# An antibody Fv against an actinomycete FMN-binding protein

Let's begin with a tryptophan, whose broad ring lies on a strand of our target, near an arginine. The target is a pyridoxamine 5'-phosphate oxidase-related FMN-binding protein from Actinomycetes, and the binder is an antibody Fv. Nobody has measured binding here; every structure and outcome comes from a prediction model.

Here is the target: MLDNALRKAAAIWVAPDGHPAKLVWALWRDGAALVVTGGTEQRVDGLADGVPCTVTVRSPSTHSHLLTATATARLVTPDEDTALALRTARLNANPEWDSVHRLEFP

And here is the starting design: VH: QVQLVQSGAEVKKPGASVKVSCKASGYTFTDYYMHWVRQAPGQGLEWMGYIDPEDGETKYAQNFQDRVTMTRDTSISTAYMELSRLRSDDTAVYYCARNITPTPDFMLFAYWGQGTTVTVSS VL: DIVMSQSPSSLSASVGDRVTITCKSSQSLSFPGEENELLAWYQQKPGKSPKLLIYWENVLVSGVPDRFSGSGSGTDFTLTISSLQPEDFATYYCQQDFDGVTFGQGTKLEIK

Modelled complex:
Amino acid sequence: MLDNALRKAAAIWVAPDGHPAKLVWALWRDGAALVVTGGTEQRVDGLADGVPCTVTVRSPSTHSHLLTATATARLVTPDEDTALALRTARLNANPEWDSVHRLEFP
Amino acid sequence: QVQLVQSGAEVKKPGASVKVSCKASGYTFTDYYMHWVRQAPGQGLEWMGYIDPEDGETKYAQNFQDRVTMTRDTSISTAYMELSRLRSDDTAVYYCARNITPTPDFMLFAYWGQGTTVTVSS
Amino acid sequence: DIVMSQSPSSLSASVGDRVTITCKSSQSLSFPGEENELLAWYQQKPGKSPKLLIYWENVLVSGVPDRFSGSGSGTDFTLTISSLQPEDFATYYCQQDFDGVTFGQGTKLEIK
């Protein structure tokens, strides 16, 4: 269910524990979401390695709630192939992010 | 490079139909929804609807629901918008615009066709 | 449908001026507890297709000059051009995609 809903979703709302949700571009890999932050990208206050996050996915066009799930953020260094995929999974060309987090679901 | 190339200008009589084409290149055509937006002379932009080119599912703006048909031909990466029972106030430039995301989670338009002028005159 | 109302309808300004254009929505463009506003700005020059400048209220599209900025919250939004250049002559549209798609009526910016 989570993988199916998010396989097509390009952006998700991420709320680190104690913080409001922020809309970020996402790349889905291996049942987790990869997000980029900082630099030219959205800043997500409270996002850090090991932090619990609430992730919300909404339906196309109406933005009706599809699901909410709890994830744990993991600071990662993407390999070359994943970094290329992250670049193309978003609107702005030539992103220069500070950090990549993997949002891991139980 | 993403490109959307539309068919040429059309002149129609009231009561006729017009079918505008939009040929896509530079990406996988079936991966992204295609929208149609029109602009009457001296007027703003008006969203008409979208098509999912993978399965042909459509959503139309209420003002157009009984007169518009959006289709596609995936073998030539082309979307179509047909507007029937034309009136003089349908005179406008018609644009195709690709959804920025694969699904219409966000309906933002960074890639537009060049526009097709449709003139409806008696 | 969400109505988007722009003001002014048109304005004239000189090169180097700071210009503001406003857009009001008939309802909030964000969900409770979520920061981003689903509001975009487009520029359209005569005879050309619209160009996306800003999305999610204040995120600048790559390649758009940083003299363009977006701000606002709730139902009130502003596009600002900090130092007007001759190439900024255009009509500007706000657009919501919170529920369907609607555009503002446009603001024509004339440089003189």

Binder residues are marked heavy or light and numbered sequentially along each chain; unmarked residues are the target's. Each mutant is made from, and compared with, the best design so far: the template.

1. We start with light G33->D and light S62->I. The glycine makes a backbone hydrogen bond with A21, and the serine bonds to N92 and A93. By the model's reckoning, this mutant binds about as well as the template, which stays. Those bonds go, and isoleucine meets T40 and P95, perhaps compensating.

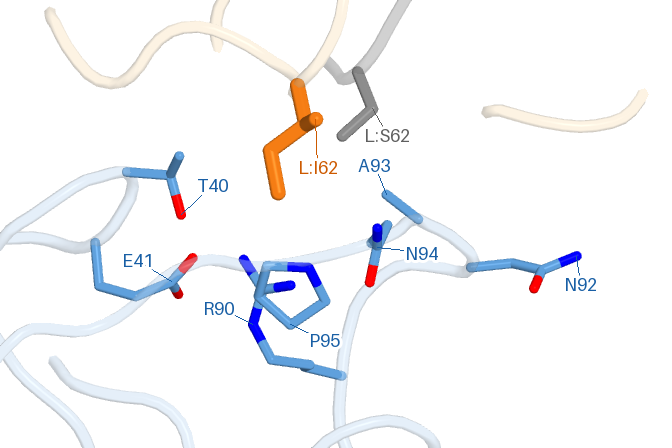
Light S62->I near N92, A93 and P95, with the old side chain gray, the new one orange and target residues blue. Only one of the repeated predictions is pictured each time, with dashes for its possible hydrogen bonds; some don't hold up in repeat predictions, and the text doesn't count them.

2. Next come light Y55->V and light L60->R. The framework tyrosine bonds to W25 and lies against it and L91; the leucine's backbone bonds to N92. For binding, the pair is predicted to be roughly neutral, so we keep the template. Valine retains only L91, and arginine finds no lasting partner. The lost bonds seem dispensable here.

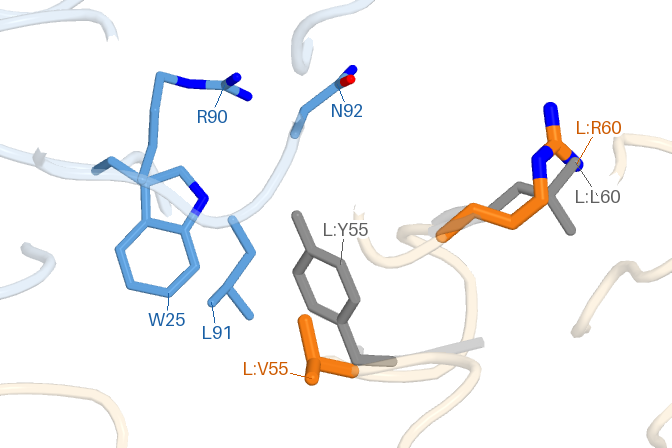
Light Y55->V and light L60->R beside W25, L91 and N92.

3. Now take heavy I100->L and light S62->G, where isoleucine touches L91 and serine holds N92 and A93. The mutant is expected to roughly equal the template in binding, and we leave it. Leucine reaches W25 as well as L91, while glycine preserves the backbone bond to N92, which needs no side chain.

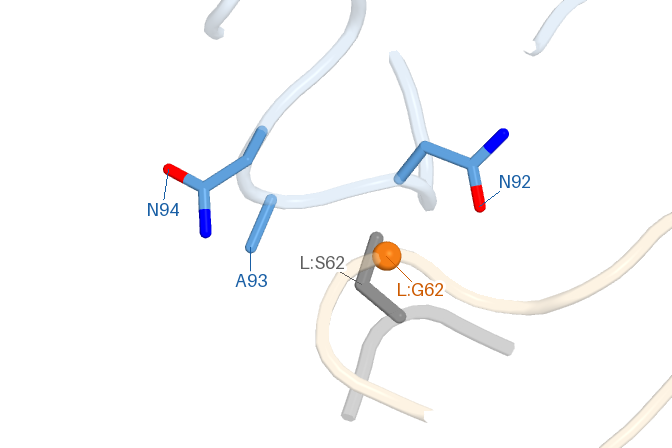
Light S62->G beside N92, A93 and N94.

4. Consider light E34->A with light D97->Y. The glutamate bonds to W13, touches A21 and forms a salt bridge with R58; the aspartate's backbone bonds to H63. The pair is beneficial for predicted binding, and this mutant becomes the template. Alanine only grazes the target, while the backbones of light Y97 and heavy D105 now bond to R58. Rearrangement around that arginine may help, but this comparison cannot apportion credit.

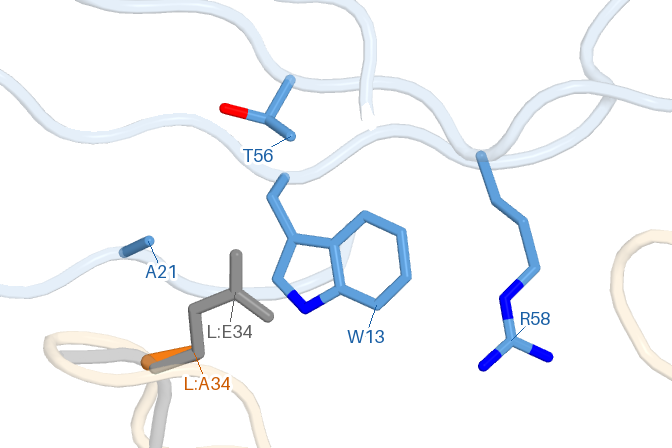
Light E34->A among W13, A21, T56 and R58.

5. Here we combine heavy F106->Y and light Y55->V. The phenylalanine rests against A11, W13 and L23, the tyrosine against W25 and L91. Modelled binding is far weaker, and the template stands. The added hydroxyl bonds to the A11 backbone, but heavy 106 loses W13 and light 55 loses W25. Since mutant 2 tolerates the valine, suspicion falls on a polar group entering a greasy patch, though the templates differ.

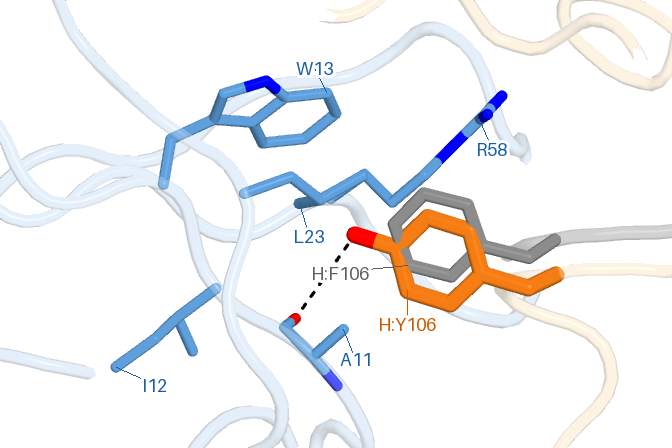
Heavy F106->Y near A11, W13 and L23.

6. We turn to heavy T101->V and light E35->Q. The threonine touches A10; the glutamate contacts P20 and A21 and pairs with the charge of K22. The model rates binding about level with the template, which we retain. Valine adds W25, and glutamine keeps everything except the salt bridge. The effects may be small or may cancel.

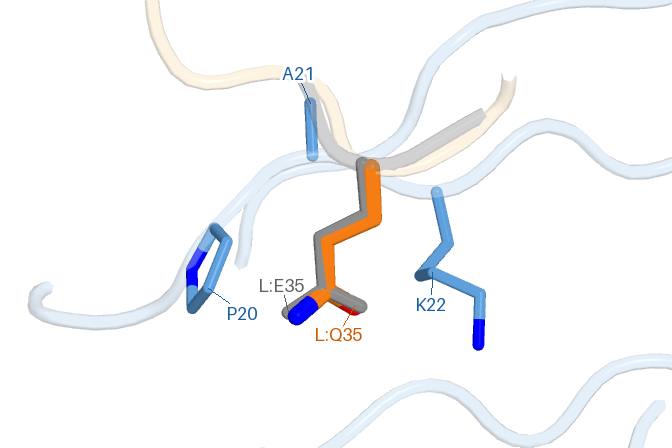
Light E35->Q alongside P20, A21 and K22.

7. Light F98->L changes a residue whose backbone bonds to R58. Its predicted effect on binding is essentially neutral, and the template is unchanged. Leucine makes the same bond, presumably because the main chain does the work.

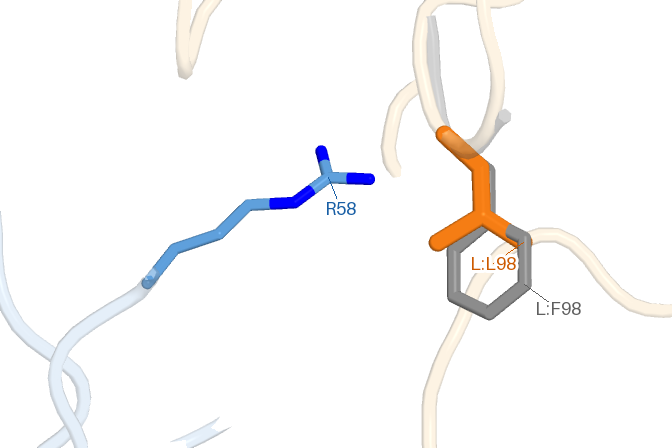
Light F98->L next to R58.

8. What about light G33->V with light V61->L? The glycine bonds to the A21 backbone, and the valine just brushes L91 and N92. The mutant is expected to bind much like the template, so neither mutation is kept. The A21 bond survives and leucine settles against L91, apparently adding little.

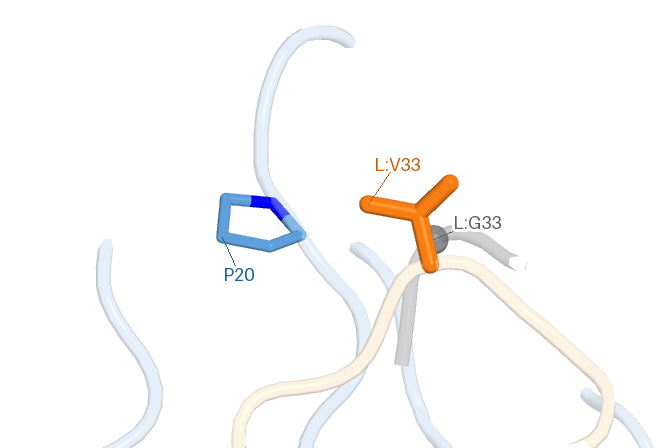
Light G33->V near P20.

9. Now we have light N36->F and light F98->Y. The asparagine bonds to Q42 and the L23 backbone; the phenylalanine's backbone bonds to R58. The pair is very harmful to computed binding and is dropped. Light 98 keeps its bond, but light 36 loses steady contact and neighbouring light E35 loses its A21 bond. The likely cause is removing a small amide that fastens this loop to a target strand.

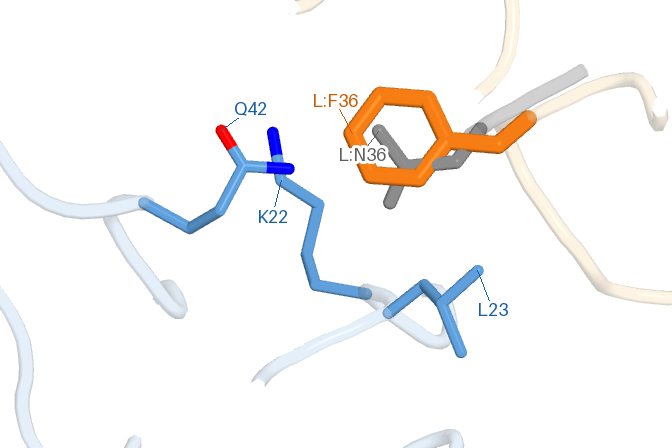
Light N36->F beside K22, L23 and Q42.

10. Light A34->F puts a ring where alanine scarcely reaches W13 and A21. Predicted binding is about the same, and alanine stays. The ring lies against W13, A21 and T56, so more contact need not mean a better design.

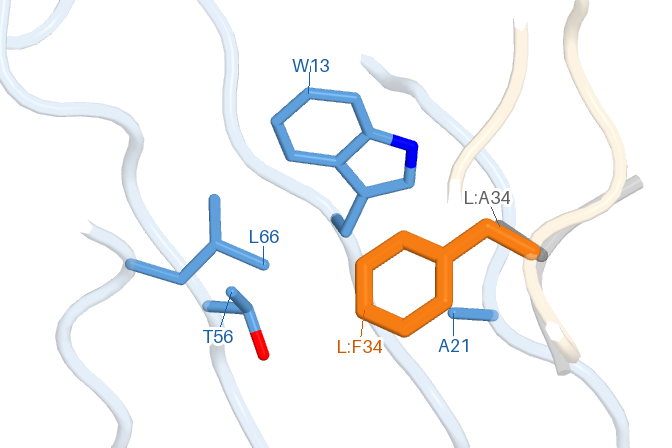
Light A34->F among W13, A21, T56 and L66.

11. Next are heavy F106->I and light F31->I. The heavy ring touches A11, W13 and L23; the light ring touches W13 and L66. By the model's reckoning, this is a stronger binder, and it becomes our template. Heavy I106 sits against A11 and W25, light I31 adds T56, and heavy T103 bonds to the K8 backbone. Compact branched side chains may fit these strands better, though either mutation could be responsible.

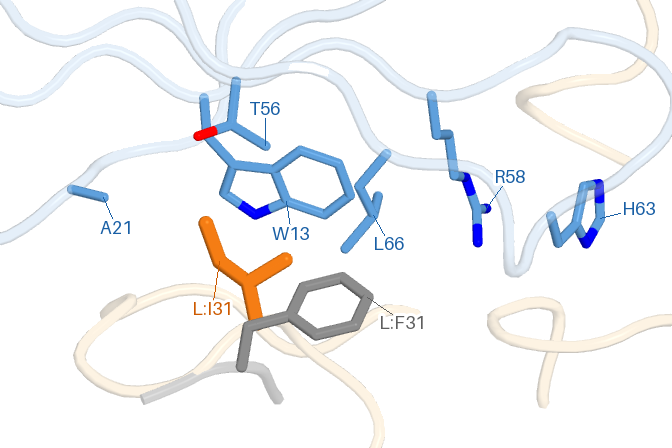
Light F31->I near W13, T56 and L66.

12. Light Y55->A changes the tyrosine lying against W25 and L91. This is predicted to be severely detrimental to binding, so tyrosine remains. Alanine holds neither partner, and nearby light W56 and light L60 lose V24 and N92, respectively. Remember that valine still reaches L91: this position probably needs some nonpolar bulk.

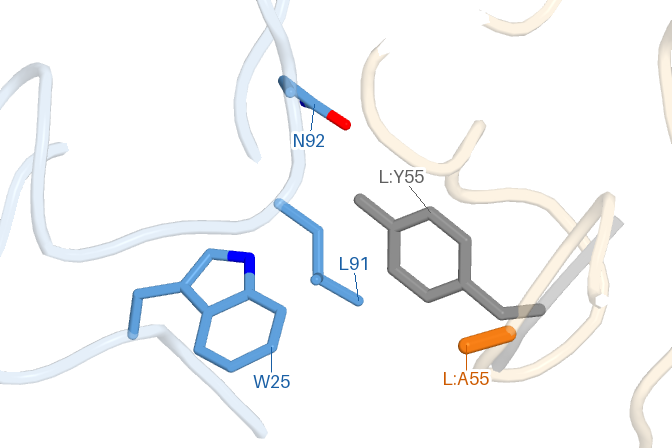
Light Y55->A beside W25, L91 and N92.

13. Take heavy T101->S with heavy D105->L. The threonine touches A10 and W25; the aspartate bonds to the backbones of A10 and A11, and through its own backbone to R58 and P60. The mutant is expected to fall short of the template in binding, and we discard it. Serine hardly reaches A10, while leucine touches A9, R58 and S59 without those bonds. Losing that polar network plausibly matters, although serine may contribute.

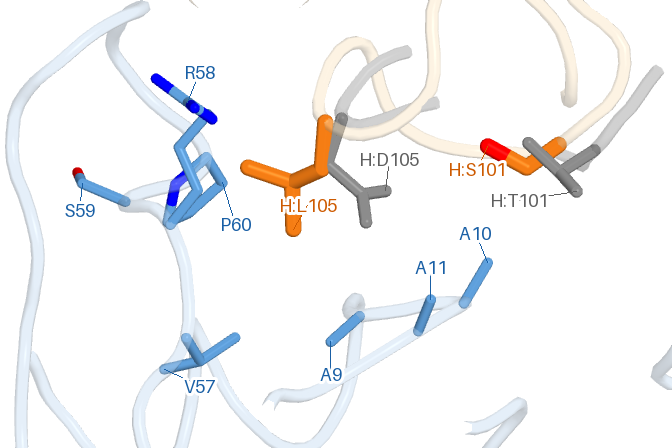
Heavy D105->L and heavy T101->S near A9, A10, A11, R58 and P60.

14. Here are light A34->Y and light F98->Q. The alanine touches A21, and the phenylalanine's backbone bonds to R58 and H63. For modelled binding, the pair is largely inconsequential, and the template holds. Tyrosine adds W13 and a bond to T56; glutamine retains the R58 bond. Both positions appear permissive.

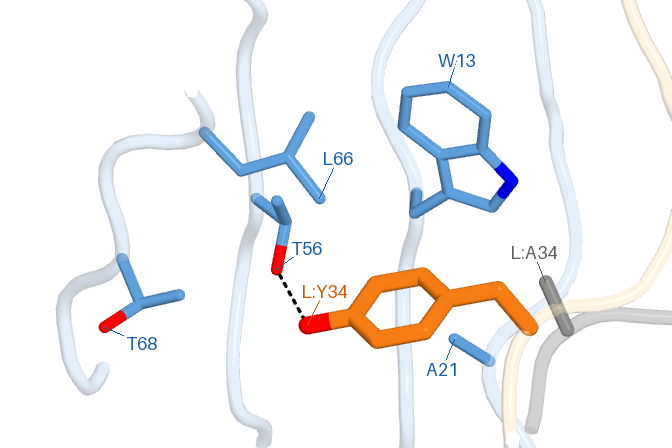
Light A34->Y among W13, A21 and T56.

15. Now consider light I31->W and light E35->D. The isoleucine contacts W13, T56 and L66, and the glutamate forms its salt bridge with K22. Computed binding is weaker, so we keep neither. Tryptophan meets the same partners, but light S30 loses its bond to W13, and the shorter aspartate loses K22 altogether. Crowding, lost reach or both could explain it.

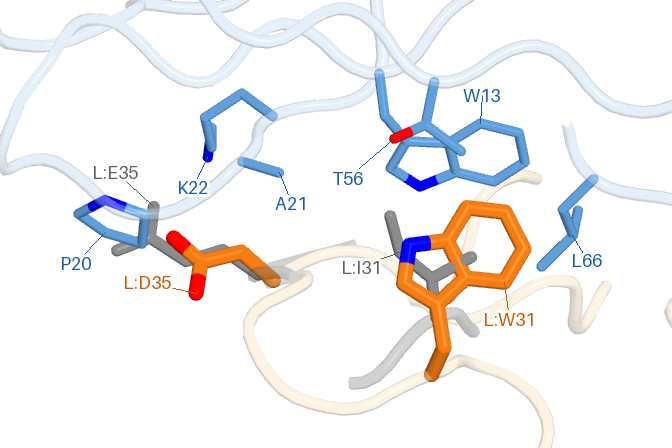
Light E35->D and light I31->W near W13, K22, T56 and L66.

16. Light Y97->D restores the starting residue where tyrosine bonds to R58 through its backbone. The model makes this a stronger binder, and we adopt it. Aspartate keeps that bond and adds a backbone bond to H63 and a salt bridge with R58. Charge pairing is the likely benefit. This also hints that light E34->A drives the gain in mutant 4, although the surroundings have since changed.

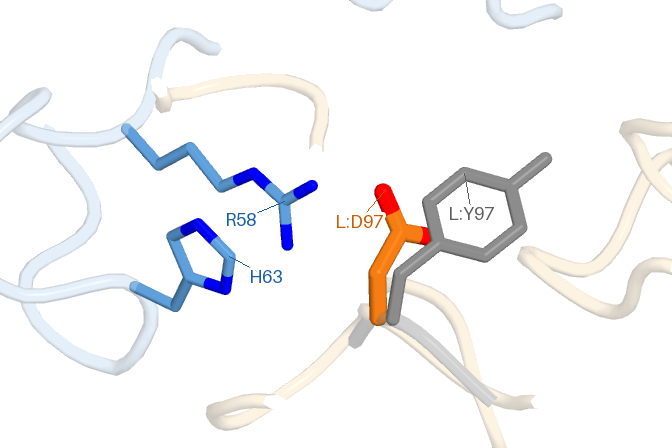
Light Y97->D beside R58 and H63.

17. We pair heavy I100->A with light I31->T. The heavy isoleucine touches L91, the light one W13 and T56. The mutant is expected to bind less well than the template, which stays. Alanine only skims L91, and threonine loses T56. Both mutations remove nonpolar surface, and either may account for the decline.

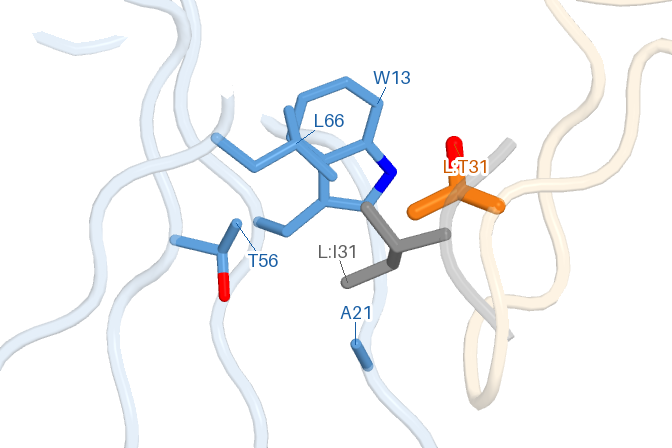
Light I31->T near W13, A21, T56 and L66.

The best design overall is mutant 16, predicted to bind far better than the start. It differs by heavy F106->I, light F31->I and light E34->A.

Here is its sequence: VH: QVQLVQSGAEVKKPGASVKVSCKASGYTFTDYYMHWVRQAPGQGLEWMGYIDPEDGETKYAQNFQDRVTMTRDTSISTAYMELSRLRSDDTAVYYCARNITPTPDIMLFAYWGQGTTVTVSS VL: DIVMSQSPSSLSASVGDRVTITCKSSQSLSIPGAENELLAWYQQKPGKSPKLLIYWENVLVSGVPDRFSGSGSGTDFTLTISSLQPEDFATYYCQQDFDGVTFGQGTKLEIK

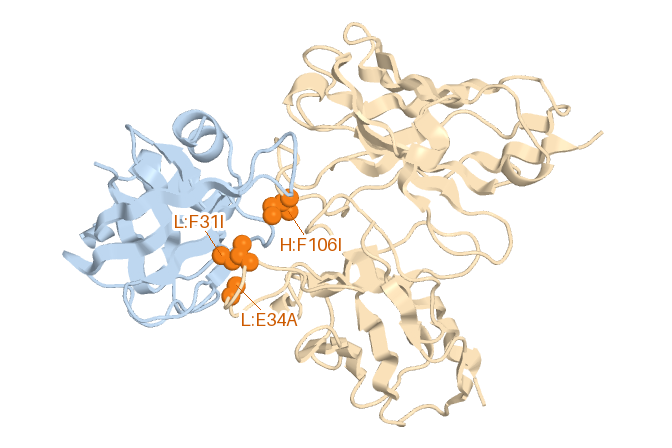
The whole final complex, with the target pale blue, the binder pale orange and side chains that differ from the start as orange spheres.

So what does this target want? Over its strands, the predictions favor moderate nonpolar side chains: isoleucine at light 31 against W13 and T56, together with isoleucine at heavy 106 against A11 and W25. Light W56, never varied, covers L23 through W25, while light Y55 and heavy I100 supply bulk against L91. Around these, the favored polar groups are asparagine at light 36 and aspartate at heavy 105 for the target's backbone, and aspartate at light 97 for the charge of R58. Light 35 seems content with glutamate or glutamine, both long enough to reach K22.

Light 33, 62 and 98 tolerate variety, and light 34 accepts alanine or an aromatic ring. The clearest warning from the predictions is against cutting light 55 down to alanine. With less certainty, because the mutations come in pairs, they also discourage a ring at light 36, tyrosine at heavy 106, leucine at heavy 105, alanine at heavy 100, and tryptophan or threonine at light 31.